# Reshaping a minibinder against the gliding motility lipoprotein GldH

The surface that this binder covers on GldH, a gliding motility lipoprotein from a Bacteroidota bacterium, is a stretch of β-strands and neighbouring loops where hydrophobic side chains lie among arginines and glutamates. The 76-residue minibinder meets it with its first helix and a loop.

Target sequence: MKNLFLRTILIIVLLMGCNSDNIIHSYYSFPEQNWKRFDNPIIEIDINKPGIFYDMWIELDYDVSKTLDEFLITVIMSTPSGEIRSRNLTLDMATGDGKIRIILRKDFAFSEKGPCTFEIENRSQNIETKGLKRIGIVLEKSK

Starting binder sequence: PMTLEQLLIKLNDPMLDYRLALRVLAAMRRRGEEADDDEDDEEDEDGWSRVRYRPDHEEKFRQRRERVLREYRESQ

Each variant is made from, and compared with, the best design so far, called the incumbent. All structures and effects on binding come from computation rather than experiment.

## 1. N12Y and H57D

With N12Y and H57D, the design ranks better than the start. In helix 1, binder N12 rests against target F38; tyrosine keeps that contact and adds a hydrogen bond to the F38 backbone. Binder position 57, in helix 2, makes no lasting target contact before or after, so the tyrosine is the likelier contributor, though it is not tested alone. Both changes enter the incumbent.

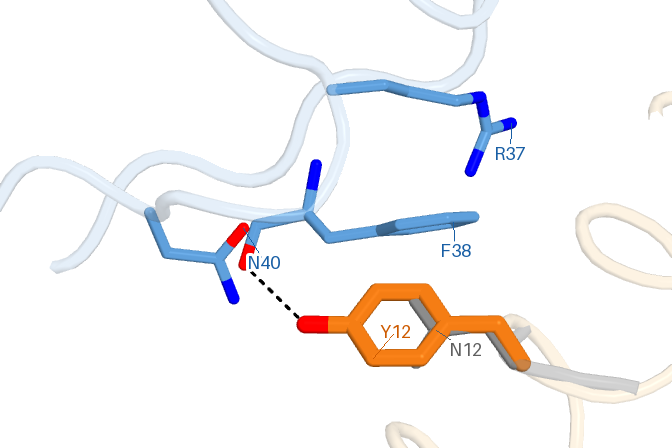
N12Y beside target R37, F38 and N40, with the old side chain in gray, the new one in orange and target residues in blue. Throughout, dashed lines are the polar contacts of just the one model drawn; the text counts only contacts that most of the models share.

## 2. R23K and V51Y

Combining R23K with V51Y makes the modelled interaction far weaker. Lysine preserves binder R23's salt bridge to target E119 but loses the hydrogen bond to S78, plausibly because one amine cannot span as many partners as arginine's broad guanidinium group. In the binder loop, V51 pairs its backbone with target I84 and lies against I84 and R85, whereas tyrosine holds none of these contacts. The incumbent stays.

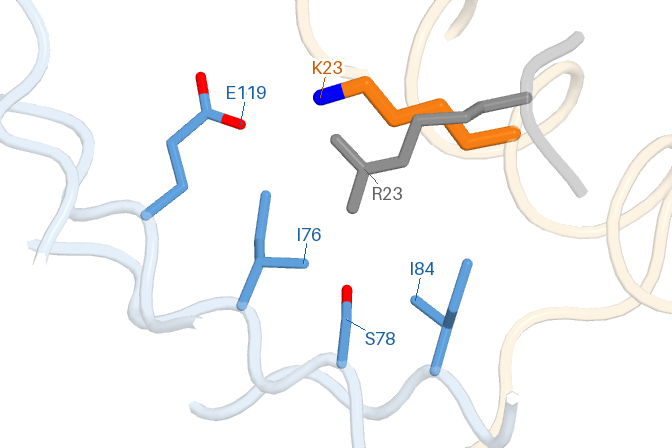
R23K with target I76, S78, I84 and E119.

## 3. D17Y and G47K

D17Y and G47K are predicted to diminish binding sharply. Tyrosine removes binder D17's unfavourable closeness to target E121, but also its salt bridge to R123. Binder K47 gains a backbone hydrogen bond to target R105, where glycine only grazed S86 and R87, while binder Y12 loses its bond to target F38. The missing salt bridge or a less flexible loop could be responsible. Neither change is kept.

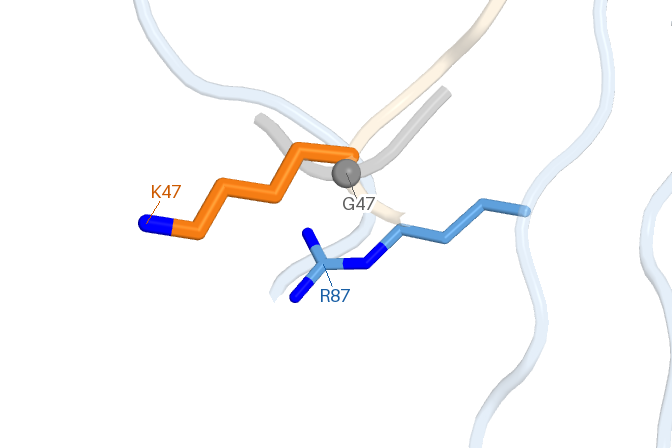
G47K next to target R87.

## 4. L8F and R23Q

The variant carrying L8F and R23Q ranks worse and is set aside. At binder position 8, phenylalanine only brushes target F38, as leucine does in the incumbent. Glutamine, shorter than arginine and uncharged, gives up binder R23's links to target S78 and E119, which seems the more probable cost.

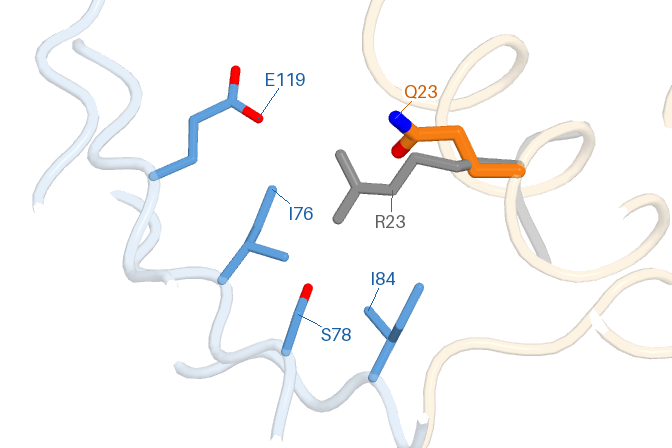
R23Q near target I76, S78, I84 and E119.

## 5. Y12I and W48Q

For Y12I with W48Q, the predicted effect is strongly negative. Binder W48 nestles among target V75, M77, R85, S86, R87, L104 and R105 and hydrogen-bonds to the L104 backbone. Glutamine retains R85 and R105, hydrogen-bonding to the latter, but leaves the hydrophobic residues, which suggests it is too small and polar here. Binder I12 still touches target F38 without the backbone bond. The incumbent is unchanged.

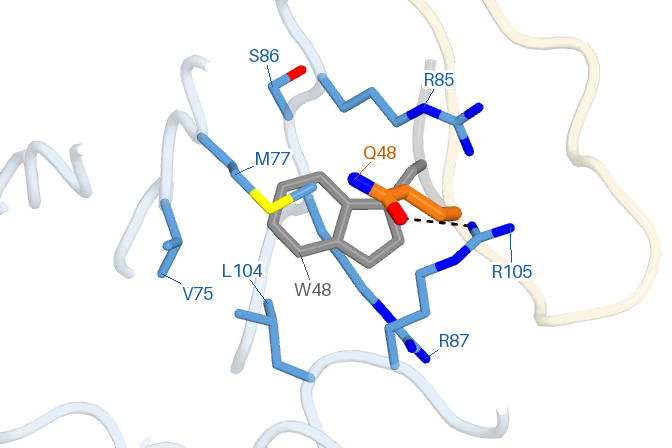
W48Q among target V75, M77, R85, L104 and R105.

## 6. L20G and R50I

L20G and R50I together rank far worse and are dropped. In the incumbent, binder L20 sits against target I76, and binder R50 only skims target I84 and R85. The variant cannot be placed reliably on the target, so its contacts are unknown. Glycine both removes a hydrophobic side chain and tends to destabilize helices, offering one possible explanation.

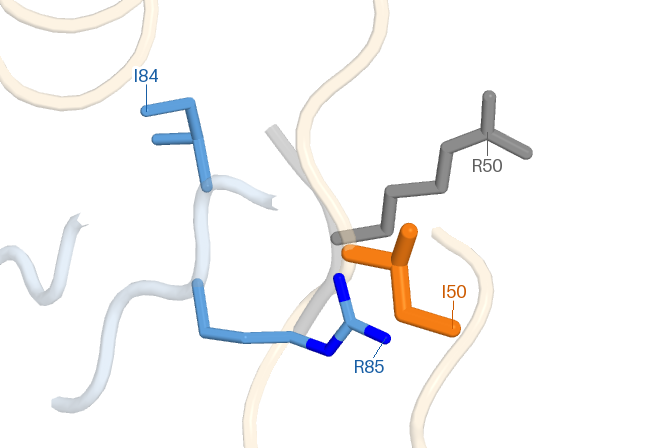
R50I alongside target I84 and R85.

## 7. L8F and R23F

The modelled interaction gets much weaker with L8F and R23F. Binder F8 again makes only glancing contact with target F38, and binder F23 finds no stable partner. A nonpolar ring cannot replace arginine's bonds to target S78 and E119, and a new salt bridge from binder R19 to target E121 apparently does not compensate. The incumbent stands.

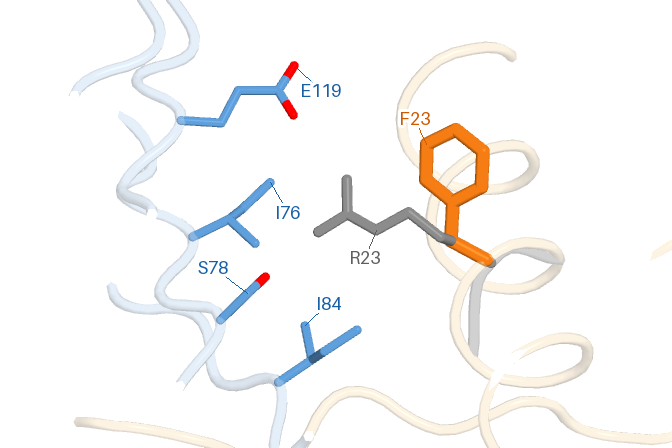
R23F facing target I76, S78, I84 and E119.

## 8. E5N and D46A

E5N and D46A leave the ranking about the same, so the incumbent is retained. Binder position 5 lies against target I127 with either side chain. Binder A46 loses aspartate's hydrogen bond to the target K106 backbone, yet keeps its own backbone bond to R87 and its contact with R105. Neither acidic group appears essential.

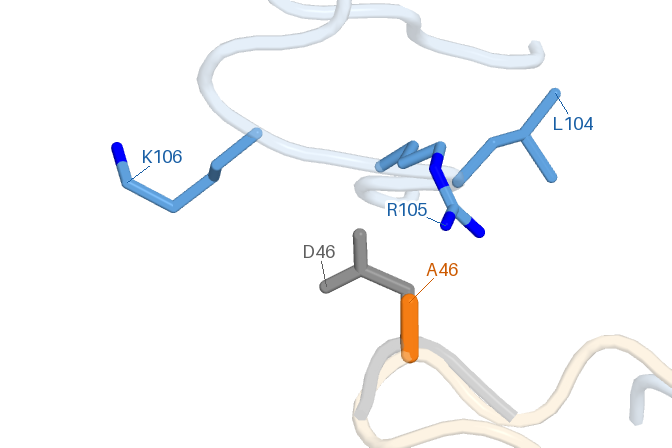
D46A beside target L104, R105 and K106.

## 9. L20P and R23E

Introducing L20P and R23E has a large negative predicted effect. Binder P20 still reaches target I76, but proline lacks the backbone NH that a helix uses for hydrogen bonding. Binder E23 loses the links to target S78 and E119 and brings negative charge toward an acidic partner. Helix strain and charge reversal may both contribute, and both changes are discarded.

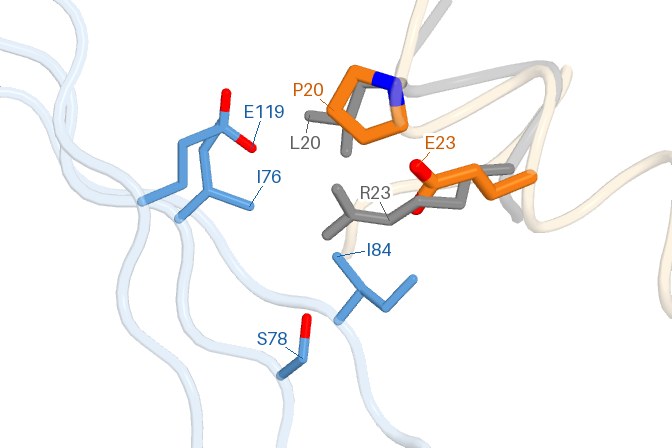
R23E and L20P with target I76, S78, I84 and E119.

## 10. G47H and R50W

G47H paired with R50W ranks far below the incumbent, which stays. Binder H47 makes as little contact as glycine, while binder W50 gains packing against target E83 and R85. Between them, however, binder W48 loses its hydrogen bond to target L104, and farther away binder I9 leaves target F38. The bulkier loop may buy new contacts by disturbing existing ones.

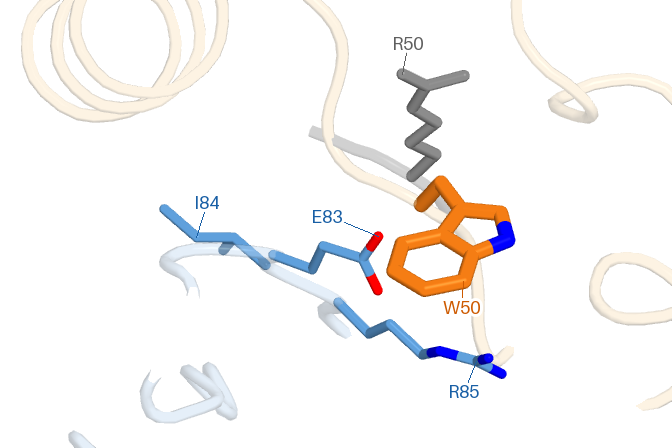
R50W against target E83, I84 and R85.

## 11. Y12H and V24A

Y12H and V24A are predicted to boost binding. Locally, each gives something up: binder H12 stays against target F38 without the backbone hydrogen bond, and binder A24 scarcely reaches target I84, which valine contacted. Yet binder L20 and R23 now settle onto target I84, and binder A27 onto target G82. The smaller alanine may let the helix seat more closely, although the changes are not separated. This variant becomes the incumbent.

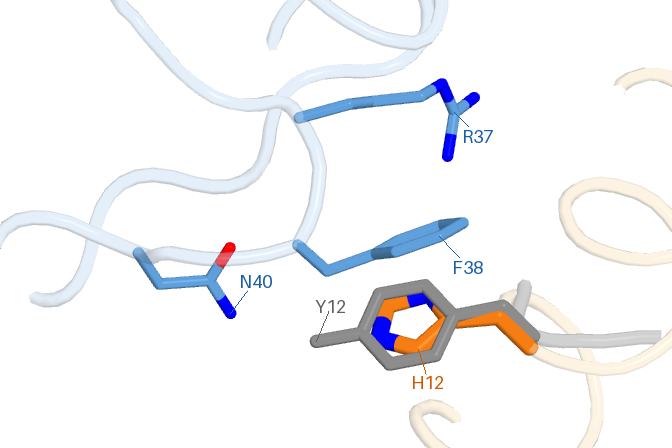
Y12H near target R37, F38 and N40.

## 12. I9V and D13S

With I9V and D13S, the modelled interaction gets weaker. Binder V9 keeps target R37 and Q125 but exchanges F38 for I127. Binder D13 forms salt bridges with target R37 and R123, whereas serine offers hydrogen bonds to R37 and E121. A neutral hydroxyl is probably a poorer match for these arginines than a carboxylate. Neither change carries forward.

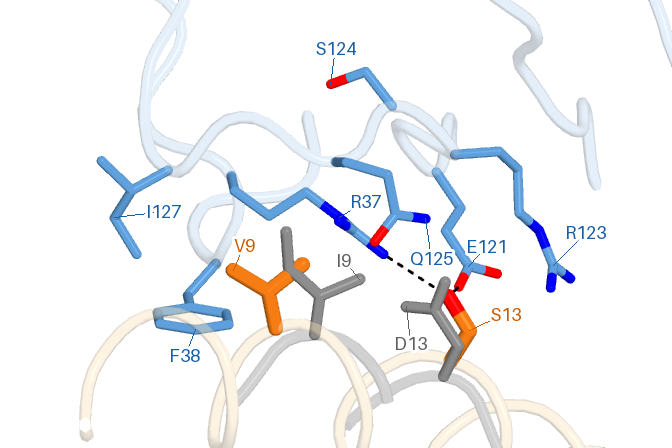
I9V and D13S with target R37, F38, E121, R123, Q125 and I127.

## 13. D17I and V51Y

A steep fall in binding is predicted for D17I with V51Y. This time binder Y51 keeps the backbone pairing with target I84 and lies against I84 and S86. Binder I17, however, loses the salt bridge to target R123, and binder D13 loses its bridge to target R37. This points toward disruption of the charged network, without clearing the tyrosine. The incumbent remains.

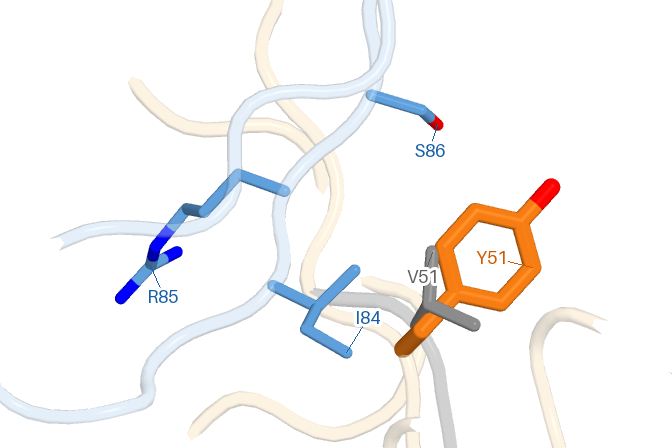
V51Y beside target I84, R85 and S86.

## 14. L16F and A27H

The predicted effect of L16F and A27H is roughly neutral, and they are not adopted. Binder F16 extends leucine's contact with target E121 to I76 and E119, while binder H27 touches target G82 as alanine does. Binder D13 stops packing against target R123. The contacts do not clearly explain why the broader coverage brings no gain.

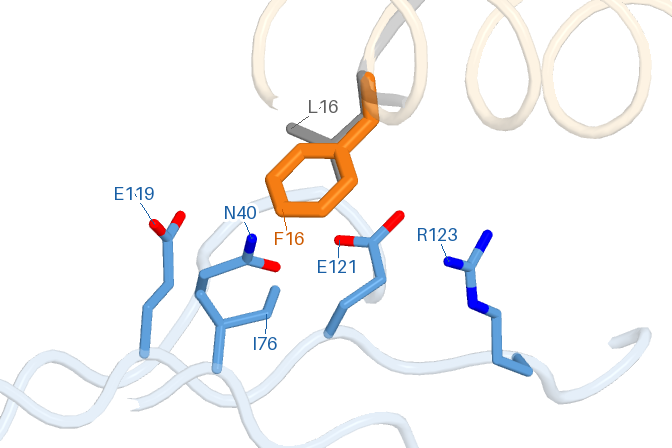
L16F among target N40, I76, E119, E121 and R123.

## 15. D17K and A24I

D17K plus A24I ranks much worse, leaving the incumbent in place. No dependable bound arrangement emerges, so any explanation rests on the old contacts. Lysine might suit target E121, but it replaces binder D17's attraction to target R123 with a like charge. Isoleucine at binder position 24 could also crowd target I84.

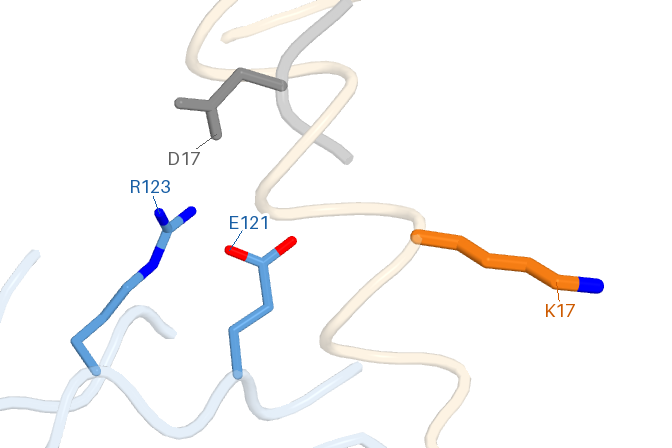
D17K laid onto the incumbent's pose, near target E121 and R123.

## 16. E5P and D13N

E5P and D13N are expected to diminish binding. Binder P5 largely withdraws from target I127, and binder L8 loses target F38. Binder N13 resembles aspartate in shape and hydrogen-bonds to target R37, but cannot form the salt bridges to R37 and R123. As with serine, the result suggests that charge matters here. The incumbent is kept.

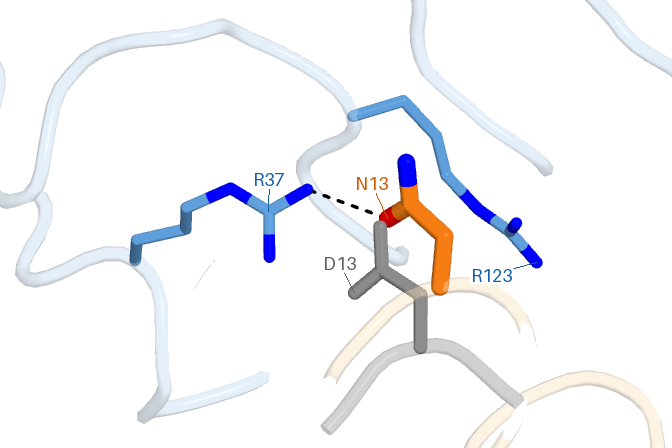
D13N with target R37 and R123.

## 17. D46R and W48S

The modelled interaction becomes far weaker with D46R and W48S, and both are rejected. The variant's position on the target is too uncertain to assign contacts. Serine is presumably too small for the space that binder W48 fills, and binder R46 would bring positive charge near target R87 and R105.

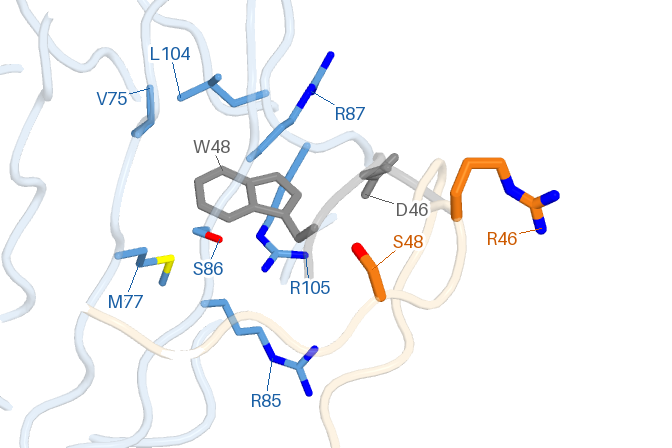
W48S and D46R laid onto the incumbent's pose, among target V75, M77, R87, L104 and R105.

## 18. L16Y and R31P

L16Y with R31P ranks worse, so the incumbent holds. Binder Y16 covers target I76, E119 and E121 and hydrogen-bonds to E119, but binder P31 loses arginine's contact and hydrogen bond with target S81. Binder L20 and R23 slip off target I84, and binder A27 off target G82, while binder R29 engages target S81 and E112. Proline may be distorting this part of the helix.

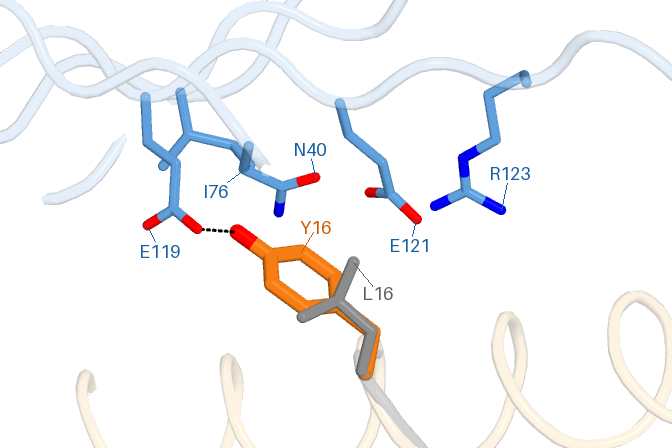
L16Y beside target N40, I76, E119, E121 and R123.

## 19. R23E and A24E

For R23E and A24E, the predicted effect is heavily negative, and neither is kept. The variant has no trustworthy placement on the target. Judging from the incumbent, binder E23 would turn attraction to target E119 into repulsion, and binder E24 would put a charge beside the hydrophobic target I84.

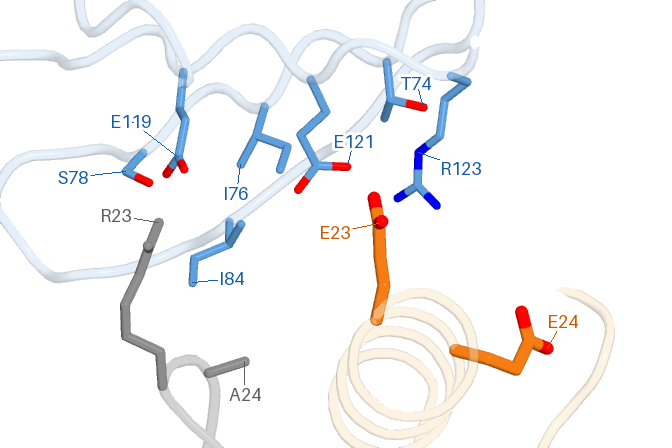
R23E and A24E laid onto the incumbent's pose, with target I76, S78, I84, E119 and E121.

## The final design

The best design overall is variant 11, which ranks better than the start and differs from it by N12H, V24A and H57D. Its interface is predicted with confidence.

Final binder sequence: PMTLEQLLIKLHDPMLDYRLALRALAAMRRRGEEADDDEDDEEDEDGWSRVRYRPDDEEKFRQRRERVLREYRESQ

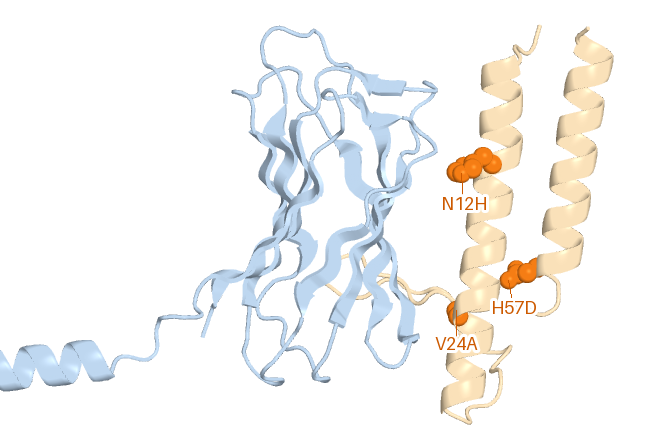
The whole final complex, with the target in pale blue, the binder in pale orange and side chains that differ from the start as orange spheres.

## What GldH wants from a binder

Because the changes come in pairs, preferences at single positions are inferences. Along helix 1, the predictions favor matched charges: aspartates at binder positions 13 and 17 for the patch around target R37 and R123, and arginine at binder position 23 for target S78 and E119. Every variant replacing one of these ranks worse, even one with lysine for arginine.

Around those charges, the predictions favor binder I9 and a ring such as histidine or tyrosine at position 12 against target F38, binder L20 against target I76 and I84, and a small residue at binder position 24. Larger rings at binder position 16 add contacts without an evident benefit.

In the binder loop, they favor tryptophan at 48 against target V75, M77 and L104, with binder S49 and V51 pairing their backbones with target S86 and I84. Binder positions 5 and 46 tolerate asparagine and alanine, respectively. The predictions argue against added bulk at binder positions 47 and 51, hydrophobic replacements for binder R50, glycine or proline in the contacting helix, and any loss of the tryptophan or the matched charges.